# Designing a minibinder against a HigA antidote protein

The target is a HigA family addiction module antidote protein from Pseudomonadota.

Target sequence: MAGGPSACPATPASQNRLARAMCVPPRRINEIVHGQRAITADTALRLAHVLGTSAQFWLGLQADYDLEQARQVDMGGMVKLTG

Starting binder sequence: DEDDDDAIVIAKIIFRKMKGPSKVIEIFKKFSKAELRMILRALRRLLESEDDPEEREVAARLLREAERAI

The two are predicted to dock like this:
Amino acid sequence: MAGGPSACPATPASQNRLARAMCVPPRRINEIVHGQRAITADTALRLAHVLGTSAQFWLGLQADYDLEQARQVDMGGMVKLTG
Amino acid sequence: DEDDDDAIVIAKIIFRKMKGPSKVIEIFKKFSKAELRMILRALRRLLESEDDPEEREVAARLLREAERAI
Repeated sequence: MAGGPSACPATPASQNRLARAMCVPPRRINEIVHGQRAITADTALRLAHVLGTSAQFWLGLQADYDLEQARQVDMGGMVKLTG
Repeated sequence: DEDDDDAIVIAKIIFRKMKGPSKVIEIFKKFSKAELRMILRALRRLLESEDDPEEREVAARLLREAERAI
């Protein structure tokens, strides 16, 4: 049978179903759920397609999260380049 | 877990990214009304299924903030 269906590895059923719908490995979903992997543009586009949202929704969540984490860094050694 | 549906997995992804930032209201204001409704449904489902009291309290706070943003 040409173009037979892709088989996904065993994972929690709900994560496997979402991963299958997105055509991504289930490990990607599991790692995102557990905070071990960032939402990339590729993942955001796939989530948006499957769920009927904008990709900007998912990327925005990740970007705001990243900025909040980065703001915890001490900025005291930097200088402004403008007046 | 076979009892989790796609909505719970989605809720966990959203929750993971939203429980860290301190200005969640500003994040919610960027979203469409439809996206906010998706977040509300997800957080309500998470509260029904989450057993960890600390995680439930954070989810409840986020739910209240999302309701205020609509």

All structures and outcomes here are computed rather than measured, so real binding may differ.

## The surface around target F57 and W58

If P21L+M38F went into the binder, would the complex be more or less stable? More stable, by prediction, and this design becomes the baseline. Binder L21 trades proline's contact with target Y65 for D64 and E68. Binder F38 keeps methionine's contacts with target T53 and F57 and adds W58. A ring plausibly suits that aromatic patch, though either substitution could supply the gain.

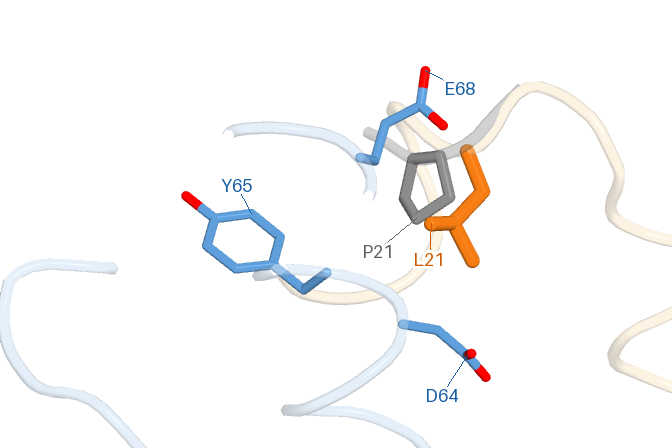
P21L beside target D64, Y65 and E68, with the old side chain gray, the new one orange and target residues blue. Here and below, any dashes link polar atoms that lie close in one sampled model; the text counts only contacts that most of the models share.

Briefly, what does I13L+E35L do to binding? It severely impairs predicted binding, so the baseline stays. Binder I13 sits against target I32, V33 and W58, while binder E35 hydrogen-bonds to target S54 and touches F57. Leucine's side chain cannot make that bond, but the variant cannot be placed reliably, leaving the cause uncertain.

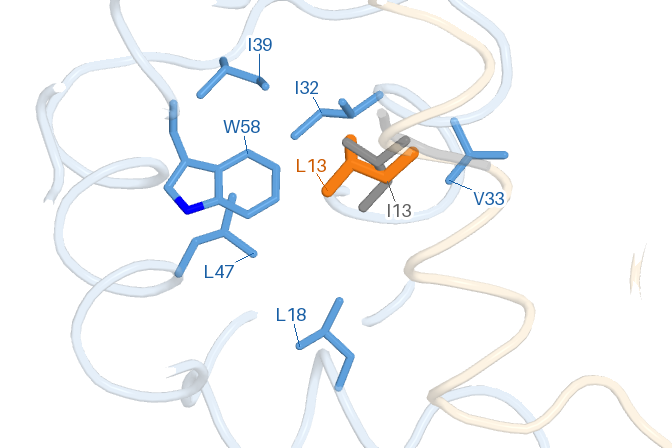
I13L among target I32, V33 and W58.

What is the effect of V9I+E35D on binding? Neutral, as predicted against the baseline, and neither substitution is kept. Binder position 9 retains target Q15 but loses S14. The shorter binder D35 still meets target F57, here without the S54 hydrogen bond.

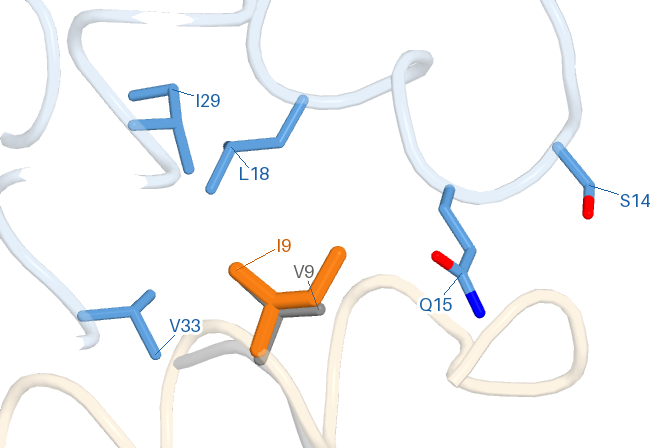
V9I near target S14, Q15 and L18.

Does D3N+E35P raise binding? It doesn't; predicted binding falls sharply, and the pair is dropped. Binder D3 gives up the charge that pairs with target R17. Proline cannot replace binder E35's bond to target S54 and may distort helix 3. These are inferences, since no dependable bound arrangement emerges.

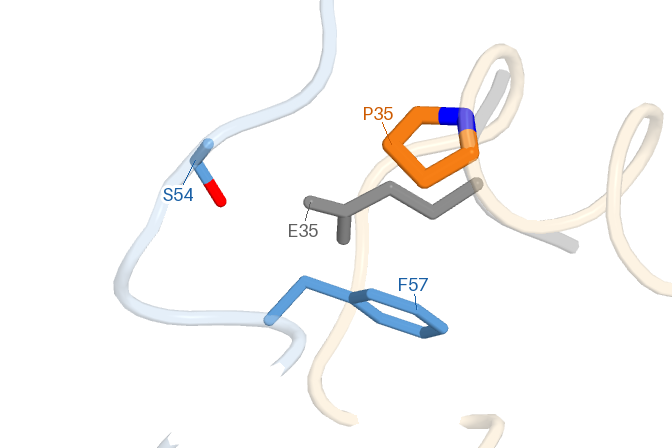
E35P beside target S54 and F57.

Does I10L+E35D cost any binding? Yes, a large loss is predicted, and the baseline stands. The contacts do not explain it: binder L10 touches target L51 and W58 as isoleucine does, and binder D35 bonds to target S54. Since E35D is tolerated alongside V9I, suspicion falls on leucine's different branching.

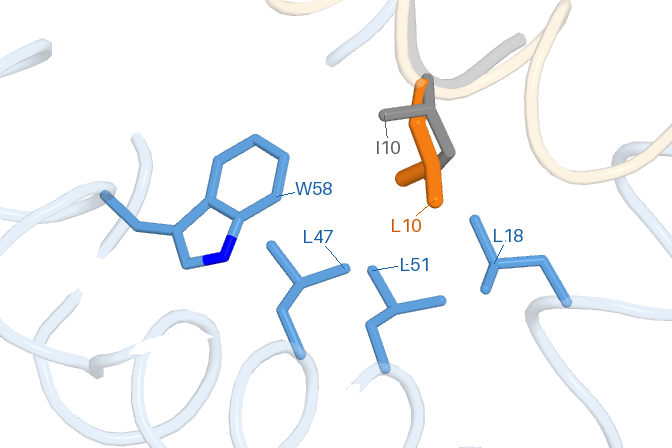
I10L among target L18, L47, L51 and W58.

What does I10K+I27V do to affinity? It lowers predicted affinity and is not kept. Binder K10 retains target L51 but loses W58, while binder V27 preserves the contact with target D64. A charge is probably unwelcome in this hydrophobic patch, despite a new backbone hydrogen bond between binder E2 and target R17.

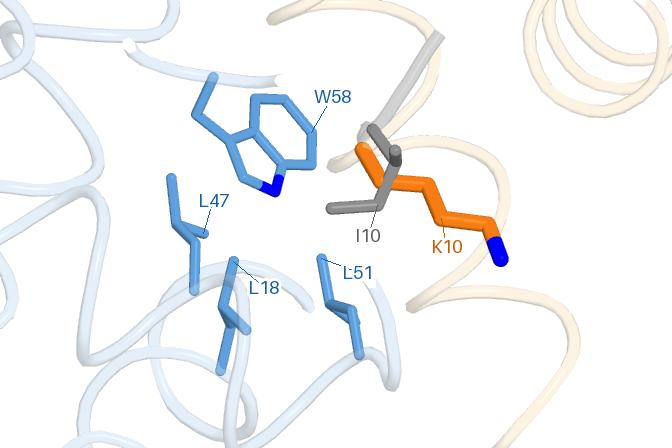
I10K near target L51 and W58.

Would I14V+K30R make the complex more or less stable? Less stable, the prediction says, so both are set aside. Binder I14 spans target F57, W58 and L61, and the smaller valine loses F57. That may outweigh binder R30's salt bridge to target D64, which lysine only grazes in this baseline.

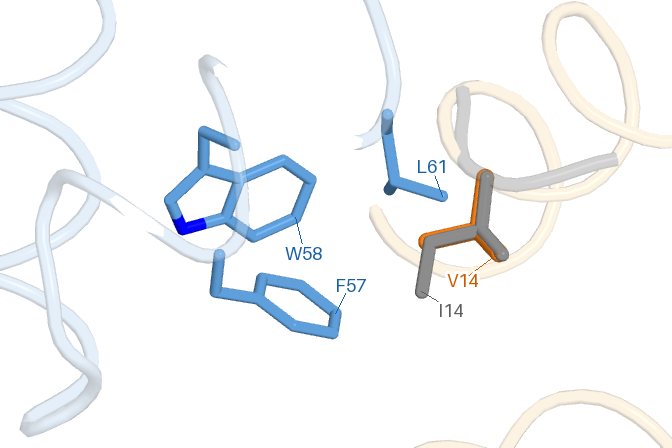
I14V against target F57, W58 and L61.

## The polar contacts at target R17 and S54

In brief, how does D5E+M18L affect binding? It improves predicted binding, and both substitutions join the baseline. Binder D5 touches target S14, whereas the longer E5 reaches target R17 to form a salt bridge. Binder L18 keeps methionine's contact with target L61. The charge pair is a plausible cause, though this step does not isolate it.

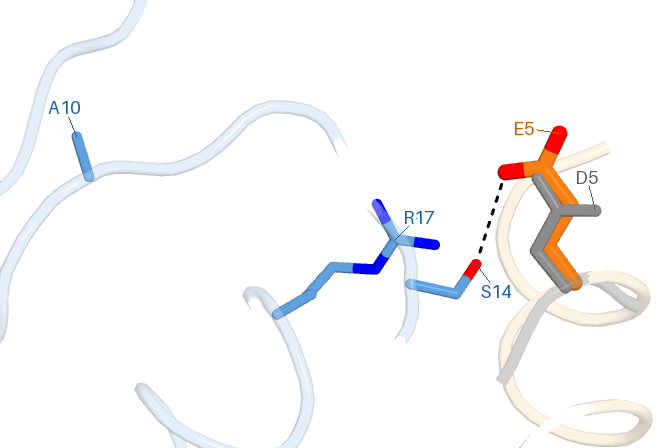
D5E near target A10, S14 and R17.

What is the effect of D1S+E35D+I39M+L63I? Positive for predicted binding, and all four carry forward. In the outgoing baseline, binder E35 only touches target F57; D35 also hydrogen-bonds to the backbone and side chain of target S54. Binder M39 stays against target F57, while binder positions 1 and 63 make no lasting contact before or after.

Elsewhere, binder E2 gains a salt bridge to target R17 and binder F38 reaches target L51, while binder K12 and S22 release target V33 and E68. The shorter acid may fit the S54 loop well, but the credit belongs to the group.

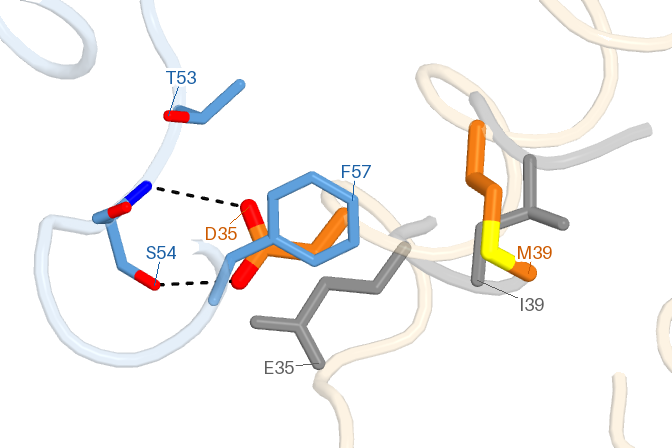
E35D+I39M beside target T53, S54 and F57.

Is binding raised by E2Q+D35W? No, it is predicted to drop steeply, and the baseline is unchanged. Binder W35 lies against target L51 and T53, giving up S54 and F57. Binder Q2 touches target R17 without a salt bridge, and the bridges from binder E5 and K30 also disappear. Such scattered losses suggest that the bulky ring shifts the whole binder.

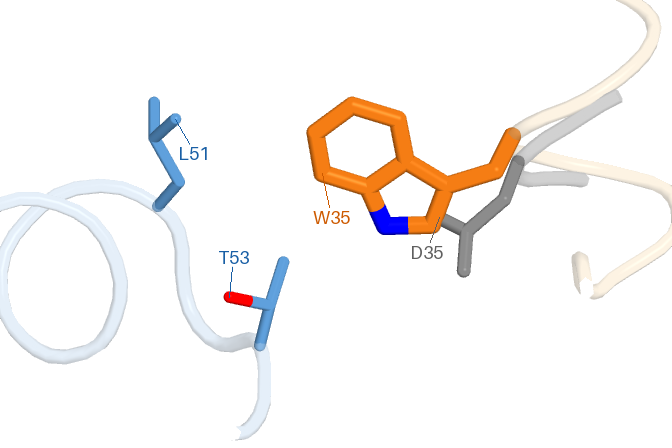
D35W near target L51 and T53, with the old binder laid onto the new pose.

## The binder's helix 1 face and its neighbors

Does E5Q+V9Y+K17F+E50W cost anything in binding? Yes, predicted binding weakens, so the set is dropped. Binder Q5 loses the salt bridge to target R17. Binder F17 keeps lysine's neighbors, target I39, L61, Q62 and Y65, but loses the Q62 hydrogen bond. Binder Y9 moves from target A10, S14 and Q15 to V33, and binder W50 loses a faint contact with target A7. The missing polar interactions may be responsible.

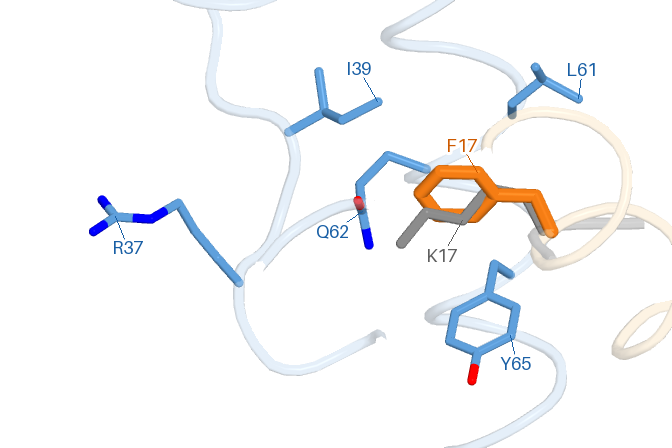
K17F among target I39, L61, Q62 and Y65.

What does V9L+I14M do to affinity? Nothing meaningful; predicted affinity holds steady and the baseline remains. Binder L9 exchanges target A10 for L18, while binder M14 keeps target F57 and W58 but loses L61. Both sites appear to accept some hydrophobic variation.

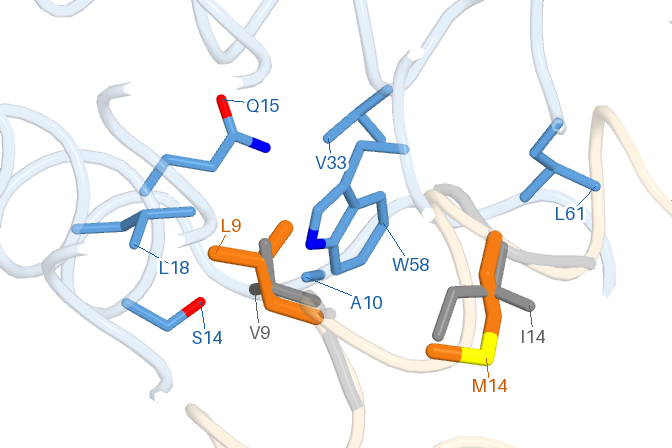
V9L+I14M near target S14, Q15, L18, W58 and L61.

With E5H+I8M+I27L+F38Y, would the complex be more or less stable? About equally stable in the prediction, and nothing is adopted. Binder H5 swaps the bridge to target R17 for contact with P9, and binder M8 loses glancing contacts around that proline. Binder L27 adds target G60, while binder Y38 keeps target L51 and T53 but leaves F57 and W58. The contacts do not explain why these losses are tolerated.

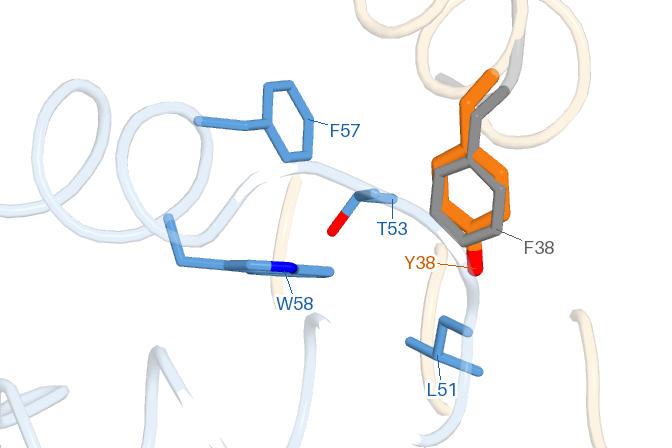
F38Y beside target L51, T53, F57 and W58.

Briefly, what happens to binding with I10L+D35G? It is badly impaired in the prediction, and the pair is discarded. Binder L10 keeps target L18 and L51 but loses W58. Binder G35 has no side chain to hold target S54 or F57, and glycine may also loosen the helix. Either substitution could contribute.

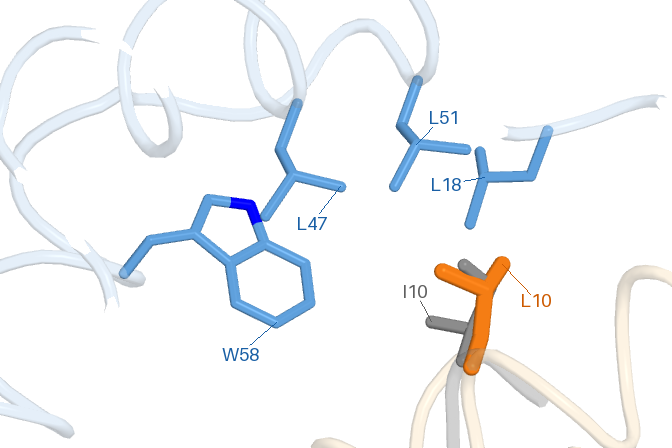
I10L beside target L18, L47, L51 and W58.

What is the effect of K12D+I14L+K17V+L21W on binding? Strongly negative, as computed, so the baseline stays. Binder V17 retains target L61 and Y65 but loses I39 and the Q62 hydrogen bond, and binder L14 loses target W58. Binder D12 gains a bond to the backbone of target A10, while binder W21 keeps target D64 and E68. A poorer fit along helix 1 is a likely explanation.

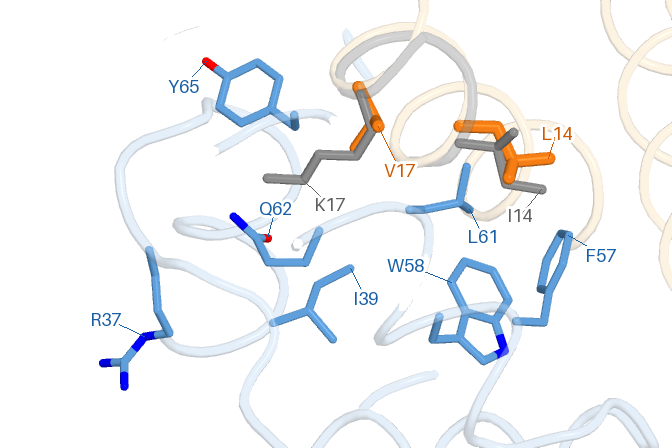
K17V+I14L among target I39, F57, W58, L61, Q62 and Y65.

Does I14W+D35L raise binding? It doesn't; predicted binding is far lower, and neither is retained. The variant finds no trustworthy position on the target. Tryptophan may crowd the space binder I14 fills against target F57, W58 and L61, while leucine removes the acid that bonds to target S54.

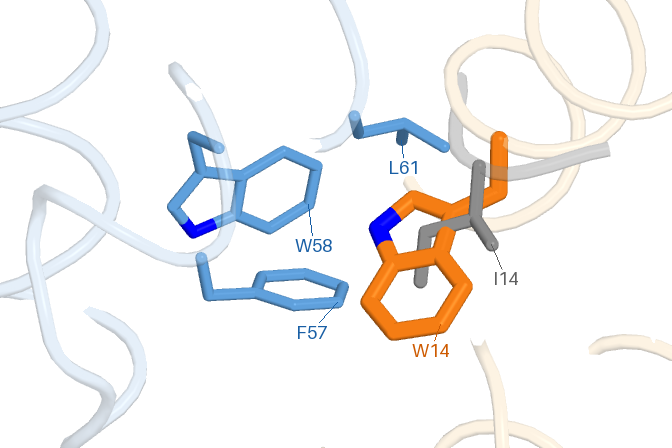
I14W against target F57, W58 and L61.

## The rim around target R17, H34 and E68

Is there a binding cost to E2R+F38Y? No, predicted binding holds, though the baseline is not replaced. Binder R2 puts a like charge near target R17 in place of a salt bridge, and binder Y38 again leaves target F57 and W58. The nearby binder acids E5 and D6 may make E2 dispensable.

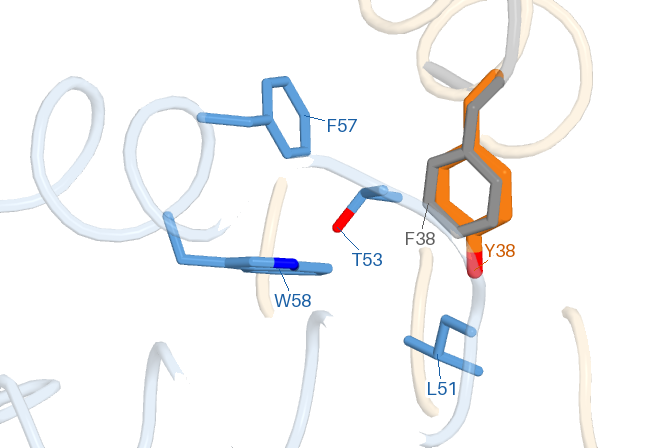
F38Y near target L51, T53, F57 and W58.

What does E2P+I10A+R16L+S49A do to affinity? Nothing meaningful is predicted, and the set is not adopted. Binder P2 leaves target R17, binder A10 only brushes target L51 and W58, and binder L16 loses the hydrogen bond to the backbone of target V33. Binder A49 shifts from target A7 to P9. New contacts from binder I8 to target P9 and binder V9 to target L18 may compensate, but bulk at position 10 seems not to be essential.

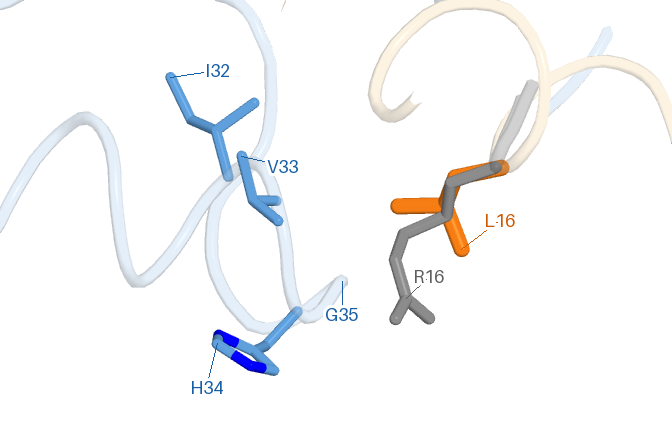
R16L beside target I32, V33, H34 and G35.

If E2Q+D6E+L21F+D51V went in, would the complex be more or less stable? About equally stable, as modelled, so the baseline stands. Binder Q2 leaves target R17, but binder E6 preserves aspartate's salt bridge to it. Binder F21 adds target Y65, and binder V51 loses a marginal contact with target A7. Tolerance of E2Q here points to D35W as the likelier cause of their earlier joint loss.

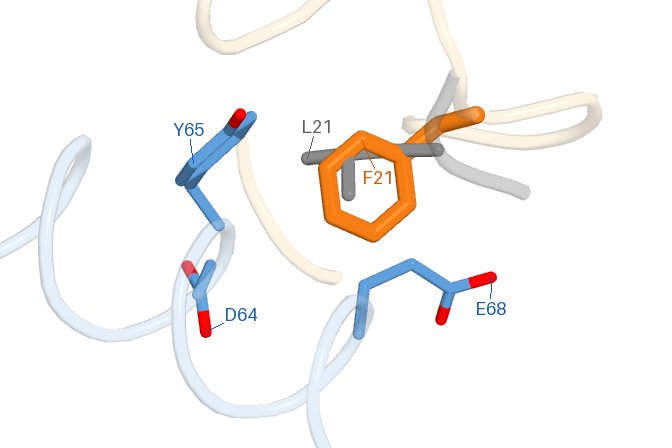
L21F beside target D64, Y65 and E68.

## The whole interface

The best design carries D1S+D5E+M18L+P21L+E35D+M38F+I39M+L63I. It is predicted to bind far better than the start, with a confidently modelled interface.

Final binder sequence: SEDDEDAIVIAKIIFRKLKGLSKVIEIFKKFSKADLRFMLRALRRLLESEDDPEEREVAARLIREAERAI

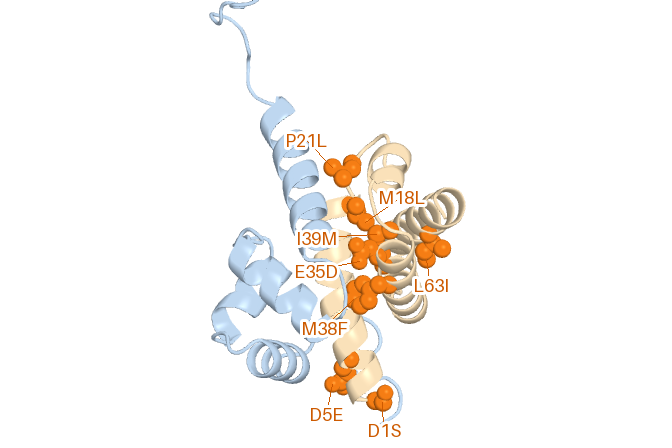
The final complex, with the target pale blue, the binder pale orange and side chains that differ from the start as orange spheres.

The predictions favor a hydrophobic helix 1 face, with binder I10, I13 and I14 around target W58. Methionine at 14 and alanine at 10 are tolerated in combinations. Designs with leucine or lysine at 10, leucine at 13, or valine, leucine or tryptophan at 14 fare worse, always alongside other substitutions. Binder L18, F31, F38 and M39 extend the nonpolar cover over target F57 and L61, and binder 21 accepts leucine or phenylalanine.

They also favor an acid at binder 35, aspartate in the best design, to hydrogen-bond with target S54. Leucine, proline, tryptophan and glycine are best avoided there, since every step containing one brings a large predicted loss. Binder K17 appears worth keeping for its long reach and its bond to target Q62. Finally, the predictions favor acids at binder 2, 5 and 6 facing target R17, although E2 or E5 can be replaced while the other positions stay acidic.